The surface this nanobody covers is mostly helical, with arginines set among hydrophobic side chains. It belongs to a carboxymuconolactone decarboxylase family protein from Actinomycetota, and the sequence may be just one domain of that protein.

Target: MGAAMAENGEKVMGRFLGAENVERGQAFLEALDPELHRYVIEFVYGQVYSGDVLDPKTRALCTVAMLACLDQQLQLAVYARSARRLGASEDEIREVLRQVAVYGGFPCAWNALATMKRALANAPDISA

Starting nanobody: EVQLVESGGGLVQAGGSLRLSCVASGIINLLEYAAWYRQPPGNERDWVATIRDDVKAYADSVKGRFTVSRDNAKNTLYLQMNSLEPEDTATYYCWDQFTDIWGQGTLVTVSS

The predicted pose of the binder on its target:
């Protein structure tokens, strides 16, 4: 039962972050606290992010908005790239970040726009 | 354009020391969330050490022998490697988590 949830969580994490990128941030977090890291795999990705009412692109854009409002710069960089991987254009991400100004305030919106530009500096253009 | 360049690798005898550097160019404040990885010949890339702000973490195999540090003024990440063993032979890569960019790598060879 726990093994099945862990396998699902890793699969879902790979969907959002890319299979090659799943391990890049995990070693530090696992070393810092193995139990909290297990919750990320099993609960965040194995349960919450496994829902299918929202398609993955929509879920990633919601995540971008929430992290921007919380001023969480590293996780925002991760999820800006996730949104791009899942098909969001840079313009769509920018529009989400403008909405952040309404409830997160203009400083959070400006920080988030700067973070997006920095996180996507070497990303290939995937426009049609 | 953002680039990471590792240097400081080379041939060293067991018990010796090396200091690796990773210089970031392009954008100020690169390497605030950064790590060292290594790829032994014919093997997968393994985590070595991470620095995130002031918090440092190390793989068990290098704990006590390796130290990661950062010089913000120089936008440079360091790995001080002491008491080197032949098992430390690998290509060492720096990685910036914020941009998800890797350097080209620097080879470390530790001989008996």

Every structure and every change in binding here is a computer prediction, not a measurement. Each trial mutates the parent, meaning the best design so far. Numbering is sequential along each chain and follows no antibody scheme. Mutated residues are always the binder's, and the residues they touch are the target's.

Q: We mutate isoleucine 27 to leucine, tyrosine 33 to arginine, alanine 57 to leucine and aspartate 100 to tyrosine. The first three rest on the target's Arg118, Leu74 and Phe28 respectively, while Asp100 forms a salt bridge with Arg24 and lies against Arg81. Does this weaken binding?

A: Yes, the prediction is far worse. No reliable pose emerges. Trading an acid for added positive charge near arginines may contribute, but the four mutations cannot be separated.

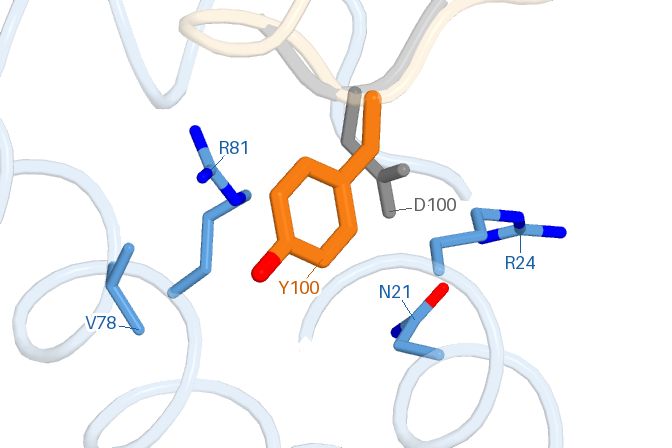
Aspartate 100 to tyrosine near the target's Arg24 and Arg81, with the old side chain gray, the new one orange and target residues blue. Dashes in these pictures mark polar contacts in a single prediction; the text goes by what most predictions agree on, which may be fewer bonds.

Q: The binder's Ile28, in CDR1, has no lasting contact with the target. Does isoleucine 28 to glutamine hurt or help?

A: Neither, by prediction. Glutamine also stays clear of the target, which probably explains the indifference.

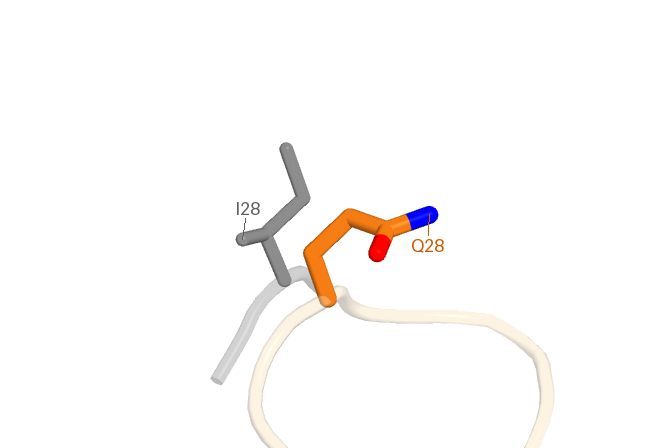
Isoleucine 28 to glutamine, with no target residue close enough to draw.

Q: Tyr33 leans on Leu74, and Asp100 engages Arg24 and Arg81. Would you expect tyrosine 33 to asparagine with aspartate 100 to glycine to loosen the hold?

A: Yes, the modelled hold loosens. Asn33 still meets Leu74, but Gly100 loses the salt bridge and only grazes Arg81. The binder's Ile28 and Glu32 pick up contacts with Arg118, apparently too little to compensate.

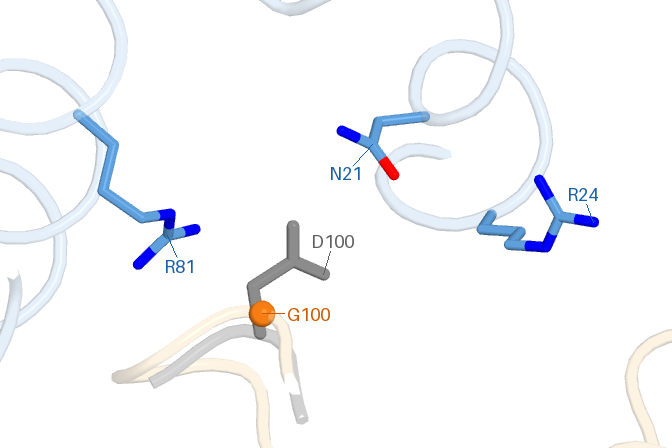
Aspartate 100 to glycine near the target's Asn21, Arg24 and Arg81.

Q: Now take tyrosine 33 to asparagine alone, replacing the ring that lies on Leu74. Would this variant be preferred over the parent?

A: Yes, it is predicted to bind far better, and it becomes the parent. Asn33 touches the same Leu74, so the contacts do not explain the gain. The comparison does point to the loss of Asp100 as the previous trial's problem.

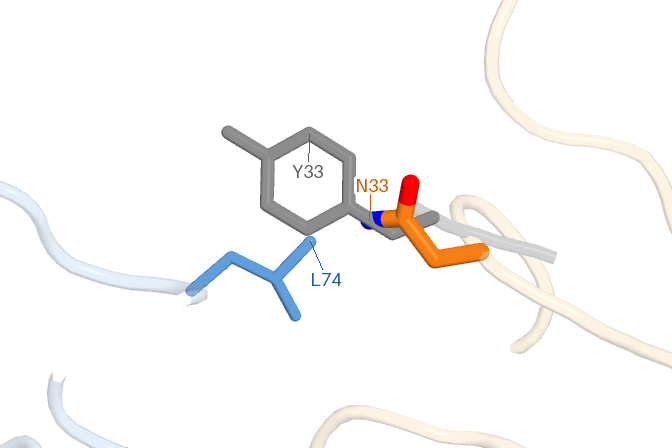
Tyrosine 33 to asparagine beside the target's Leu74.

Q: We mutate alanine 35 to serine, threonine 50 to aspartate, tryptophan 95 to aspartate and phenylalanine 98 to tryptophan. Ala35 brushes Arg24, and Thr50 and Trp95 press against it. Phe98 touches Gln73, Leu74, Ala77, Thr115 and Arg118, and its backbone hydrogen-bonds to Arg81. Does this weaken binding?

A: Yes, predicted binding falls sharply, and the pose becomes uncertain. Acids near an arginine sound attractive, but they may be poor substitutes for close packing, and the larger ring at 98 could also be responsible.

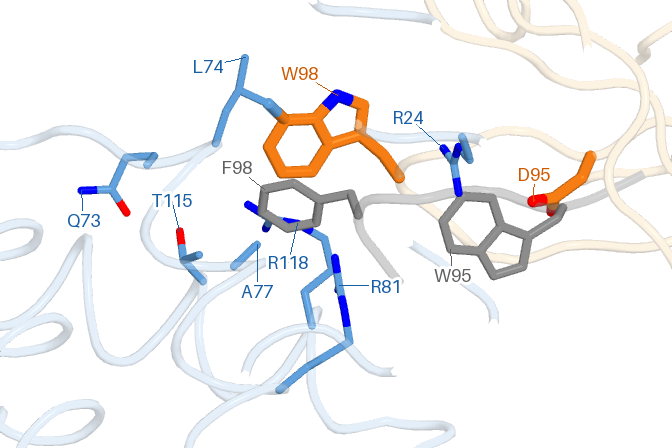
Phenylalanine 98 to tryptophan and tryptophan 95 to aspartate, with the target's Arg24, Leu74, Arg81 and Arg118.

Q: In CDR2, Thr50 lies against Arg24, and Val55 against the target's Phe28, Ala31 and Leu32. Does threonine 50 to serine with valine 55 to alanine hurt or help?

A: It hurts badly in the model, which finds no dependable placement for the binder. Both mutations trim away carbon, so lost packing is a plausible cause.

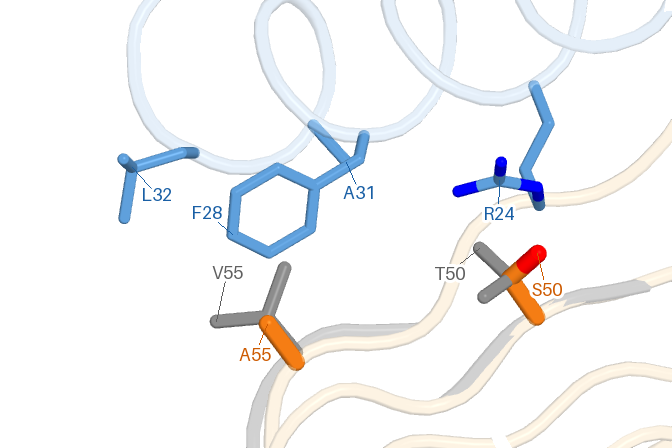
Valine 55 to alanine and threonine 50 to serine, laid onto the parent's pose near the target's Arg24, Phe28, Ala31 and Leu32.

Q: Arg52 lies across the target's Phe28 and Leu74, and Trp95 covers Arg24. Would you expect arginine 52 to valine with tryptophan 95 to arginine to loosen the hold?

A: Yes, the computed hold is much looser. Val52 reaches only Phe28, and the binder's Gln97 slips off Leu74. Arg95 hydrogen-bonds to Asn21 but puts a positive charge next to Arg24, a likely source of repulsion.

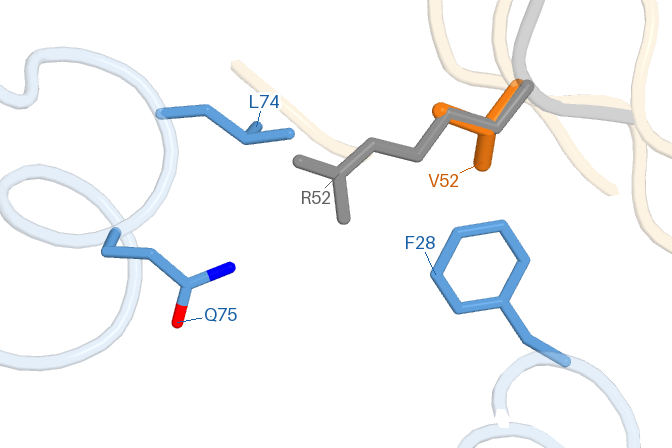
Arginine 52 to valine near the target's Phe28, Leu74 and Gln75.

Q: We mutate asparagine 33 to methionine, arginine 52 to tyrosine, aspartate 53 to glutamate and glutamine 97 to glutamate. Asn33, Arg52 and Gln97 all touch Leu74, while Asp53 makes no regular contact. Arg52 also meets Phe28, and the backbone of Gln97 bonds to Arg81. Would this variant be preferred?

A: Yes, it is predicted to bind better, and all four mutations are carried forward. Met33 spans Phe28 and Leu74, Tyr52 rests on Phe28, and Glu53 stays free. Glu97 keeps the backbone bond, touches Val78 and forms a salt bridge with Arg24, against which the binder's Tyr37 now packs. Hydrophobic cover and complementary charge both make sense here, though no single mutation can take the credit.

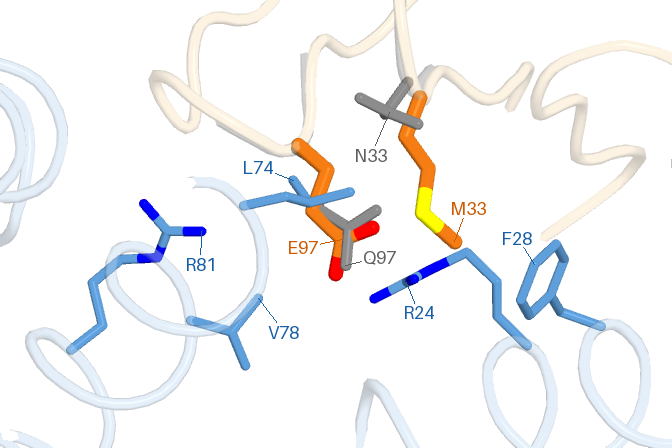
Glutamine 97 to glutamate and asparagine 33 to methionine, with the target's Arg24, Phe28, Leu74, Val78 and Arg81.

Q: In this parent, Ile28 rests on Arg118, and Val55 on the target's Phe28, Ala31 and Leu32. Does isoleucine 28 to glutamate with valine 55 to isoleucine weaken binding?

A: No, predicted binding looks unaffected, so the parent stays. Glu28 only skims Arg118, and Ile55 keeps valine's partners, as one might expect of a similar branched side chain.

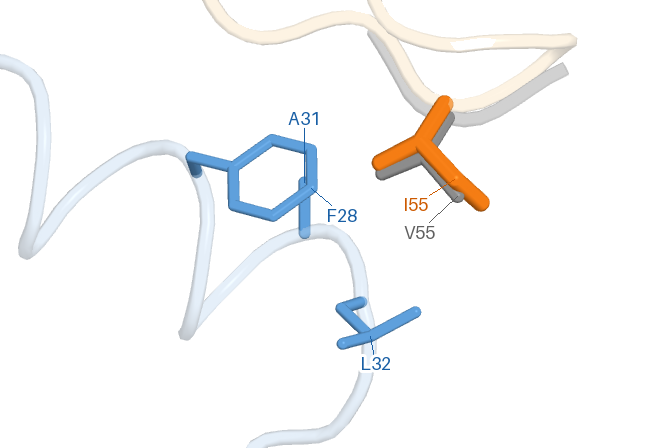
Valine 55 to isoleucine against the target's Phe28, Ala31 and Leu32.

Q: Thr99, in CDR3, lightly brushes Arg81, Arg118, Ala119 and Asn122. Does threonine 99 to phenylalanine hurt or help?

A: It hurts predicted binding. The ring settles on Arg118, but the binder's Glu97 loses Val78. The added bulk may shift the loop, costing more than the new contact brings.

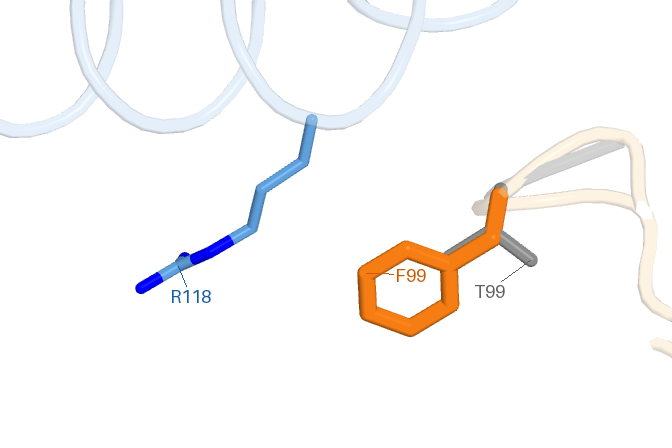
Threonine 99 to phenylalanine beside the target's Arg118.

Q: Met33 touches Phe28 and Leu74, while Thr50 touches Arg24 and Phe28. Would you expect methionine 33 to threonine with threonine 50 to tryptophan to loosen the hold?

A: Yes, it loosens greatly in the model. Thr33 reaches only Leu74, while Trp50 keeps both partners. The binder's Asp100 gains a backbone bond to Asn122, but its Tyr37 stops packing on Arg24 and its Glu97 leaves Val78. Perhaps the large ring nudges the binder out of position.

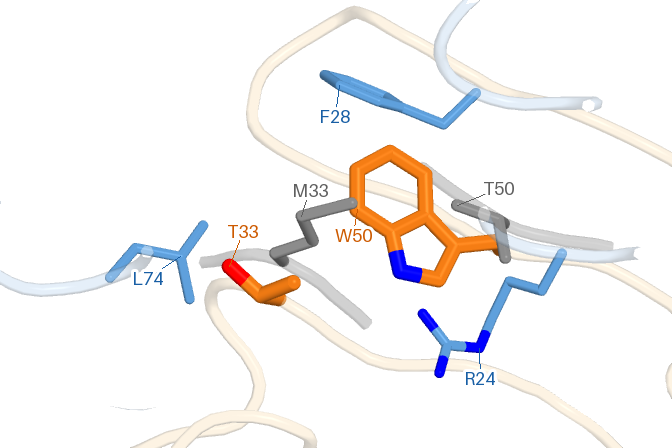
Threonine 50 to tryptophan and methionine 33 to threonine, with the target's Arg24, Phe28 and Leu74.

Q: Tyr52 sits on Phe28, and Asp100 now lies against Arg81 alone. Would a variant with tyrosine 52 to leucine and aspartate 100 to lysine be preferred?

A: No, the parent is predicted to bind far better. Leu52 keeps Phe28, and Lys100 touches Arg81 and Asn122, but its charge sits close to both Arg24 and Arg81. Repulsion could explain why the binder also loses packing on Arg24, Val78 and Thr115.

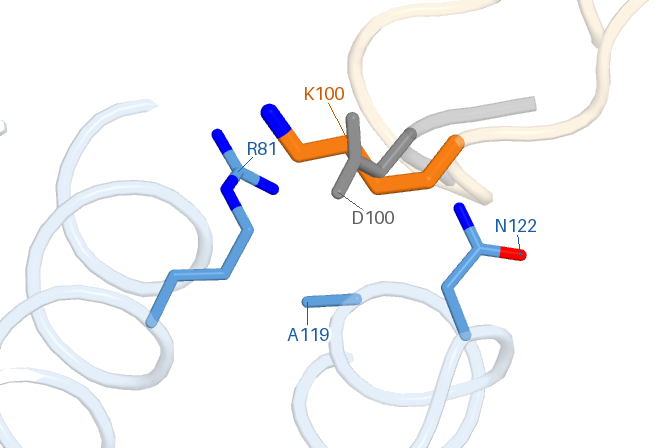
Aspartate 100 to lysine near the target's Arg81, Ala119 and Asn122.

Q: Lys56 just grazes Ala31, while Glu97 pairs with Arg24, touches Val78 and bonds to Arg81 through its backbone. Does lysine 56 to phenylalanine with glutamate 97 to serine weaken binding?

A: Yes, the prediction is much worse, with no trustworthy pose. Serine has neither the charge nor the reach for that salt bridge, a likely cause, although Phe56 may share the blame.

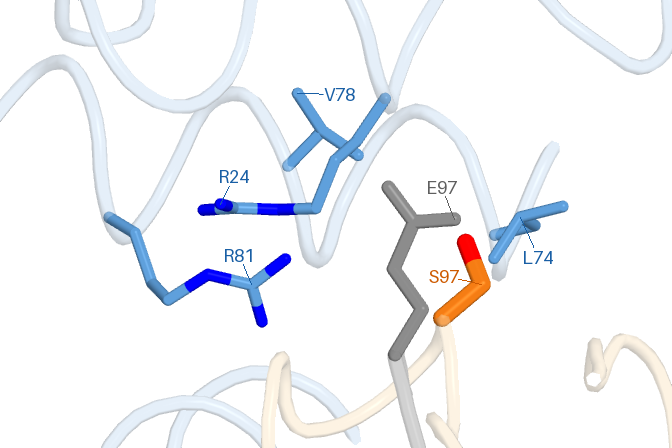
Glutamate 97 to serine near the target's Arg24, Leu74, Val78 and Arg81.

Q: The binder's Ile28 still leans on Arg118. Does isoleucine 28 to phenylalanine hurt or help?

A: Neither, as computed. The ring hardly meets Arg118, suggesting that this contact is worth little.

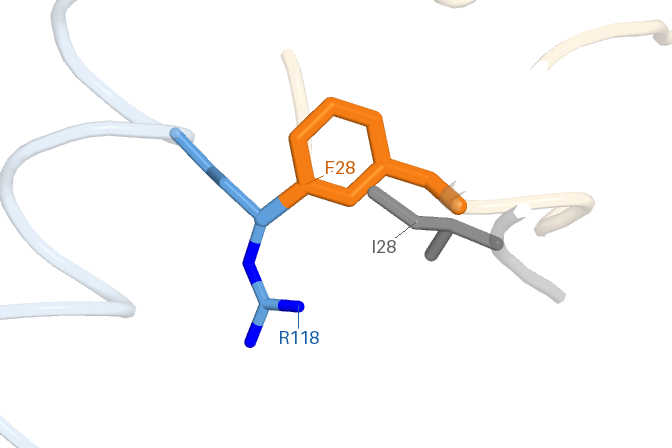
Isoleucine 28 to phenylalanine near the target's Arg118.

Q: Would you expect isoleucine 28 to serine, at the Arg118 contact, with valine 55 to isoleucine, on the patch of Phe28, Ala31 and Leu32, to loosen the hold?

A: No, the predicted hold is about the same. Ser28 makes only glancing contact with Arg118, and Ile55 covers the same patch. Both positions seem to tolerate these swaps.

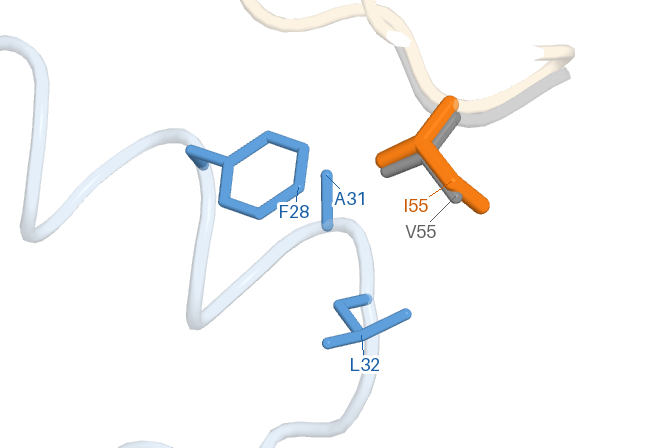
Valine 55 to isoleucine with the target's Phe28, Ala31 and Leu32.

Q: Ile28 touches Arg118. Phe98 touches Gln73, Leu74, Ala77, Thr115 and Arg118, with a backbone bond to Arg81. Would a variant with isoleucine 28 to glutamate and phenylalanine 98 to leucine be preferred?

A: Yes, it is predicted to bind better and becomes the parent. Glu28 only brushes Arg118, while Leu98 keeps Leu74, Arg118 and the backbone bond but gives up the rest. The contacts do not explain the improvement, and neither mutation is tried alone.

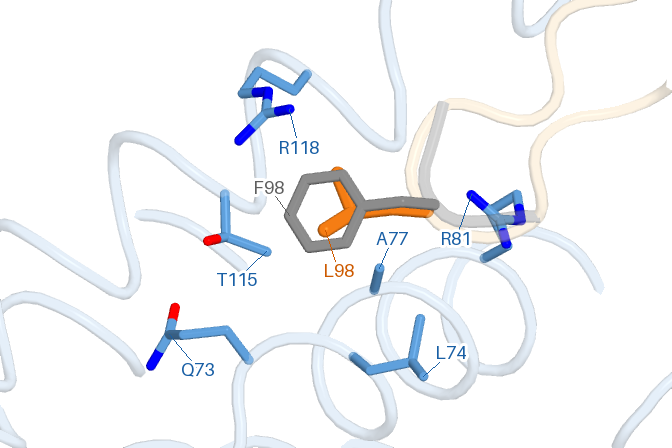
Phenylalanine 98 to leucine among the target's Leu74, Ala77, Arg81, Thr115 and Arg118.

Q: We mutate isoleucine 27 to tyrosine, threonine 50 to serine, leucine 98 to isoleucine and aspartate 100 to glycine. Ile27 rests on Arg118, Thr50 on Arg24, Leu98 on Leu74 and Arg118, and Asp100 on Arg81. Does this weaken binding?

A: Yes, modelled binding weakens. Tyr27 keeps Arg118, but Ile98 lets go of it, retaining Leu74 and the backbone bond to Arg81. Ser50 and Gly100 are left with faint contacts. Thinner packing around the arginines is a reasonable explanation.

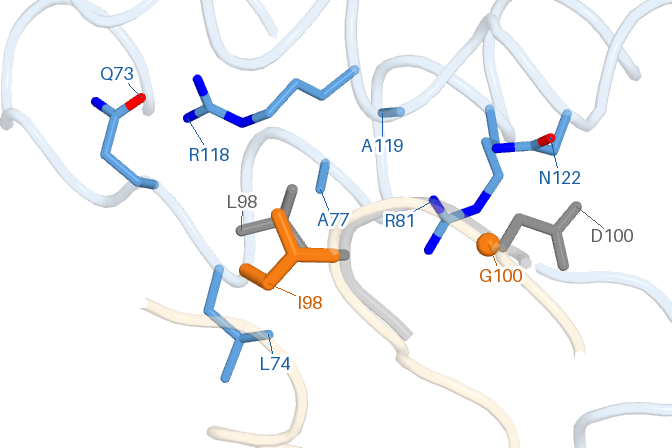
Leucine 98 to isoleucine and aspartate 100 to glycine, with the target's Leu74, Arg81, Arg118 and Asn122.

Q: We mutate alanine 35 to aspartate, threonine 50 to isoleucine, glutamate 97 to tyrosine and threonine 99 to glutamine. Ala35 skims Arg24, Thr50 presses on it, and Glu97 pairs with it while engaging Val78 and Arg81. Thr99 lightly touches Arg81, Arg118, Ala119 and Asn122. Does this hurt or help?

A: It hurts the prediction severely. Asp35 takes over the salt bridge, Ile50 moves to Phe28, Tyr97 meets Arg24, Leu74 and Val78, and Gln99 grazes Arg118. However, the binder's Tyr37 and Trp95 lose their grip on Arg24, its Leu98 loses the bond to Arg81, and its Asp60 comes near the like-charged Glu23. A relocated salt bridge apparently cannot make up for these disruptions.

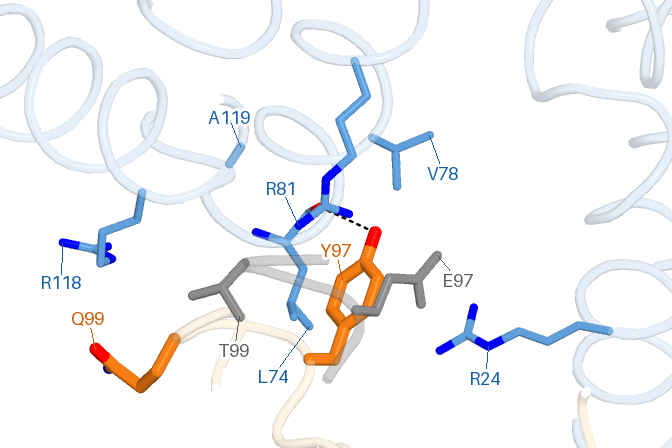
Glutamate 97 to tyrosine and threonine 99 to glutamine, with the target's Arg24, Leu74, Val78, Arg81 and Arg118.

Q: We mutate isoleucine 27 to glycine, threonine 50 to isoleucine, valine 55 to tyrosine and threonine 99 to serine. Ile27 touches Arg118, Thr50 touches Arg24, Val55 covers Phe28, Ala31 and Leu32, and Thr99 makes only light contacts. Would you expect the hold to loosen?

A: Yes, the computed hold loosens. Ile50 adds Phe28 and Ser99 changes little, but Gly27 leaves Arg118 and Tyr55 misses Ala31. The binder's Asp46 also approaches the target's Glu23. Lost packing and charge repulsion may both contribute.

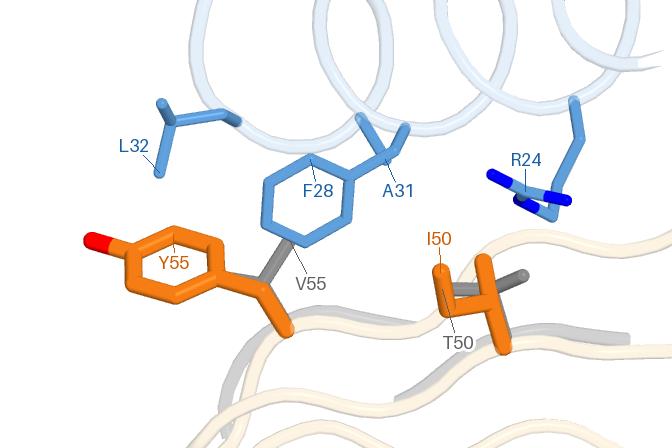
Valine 55 to tyrosine and threonine 50 to isoleucine, with the target's Arg24, Phe28, Ala31 and Leu32.

The best design overall carries Glu28, Met33, Tyr52, Glu53, Glu97 and Leu98. It is predicted to bind far better than the starting nanobody, with a confidently modelled interface.

Final nanobody: EVQLVESGGGLVQAGGSLRLSCVASGIENLLEMAAWYRQPPGNERDWVATIYEDVKAYADSVKGRFTVSRDNAKNTLYLQMNSLEPEDTATYYCWDELTDIWGQGTLVTVSS

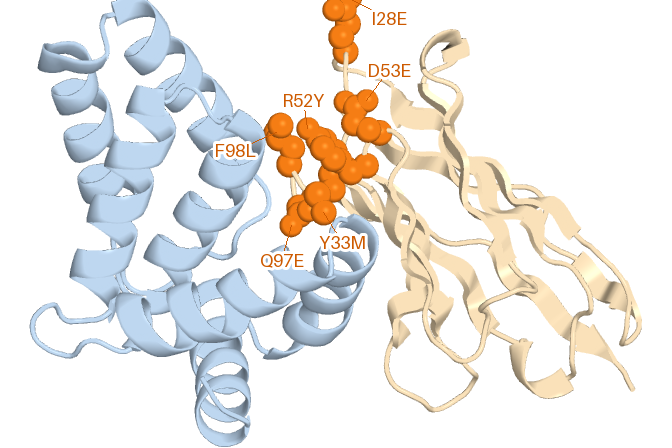
The final complex, with the target pale blue, the binder pale orange and the side chains that differ from the start as orange spheres.

What does this target want? Around its Arg24, the predictions favor a binder with glutamate at 97 for the salt bridge, Tyr37 for a hydrogen bond, and Trp47, Thr50 and Trp95 for packing. At its Arg81, they favor keeping Asp100 and the backbone bonds from positions 97 and 98.

On the target's hydrophobic stretch of Phe28, Ala31, Leu32 and Leu74, they favor methionine at 33, tyrosine at 52 and valine or isoleucine at 55. Leucine at 98 links Leu74 to Arg118, which the binder's Ile27 also touches. Several of these choices arrive together, so their individual worth is uncertain. The binder's position 28 accepts a wide range of side chains.

The predictions disfavor tyrosine at 33, phenylalanine at 99 and glycine at 100. With less certainty, they also argue against positive charge at 95 or 100, replacing Thr50 or Glu97, and shrinking Val55.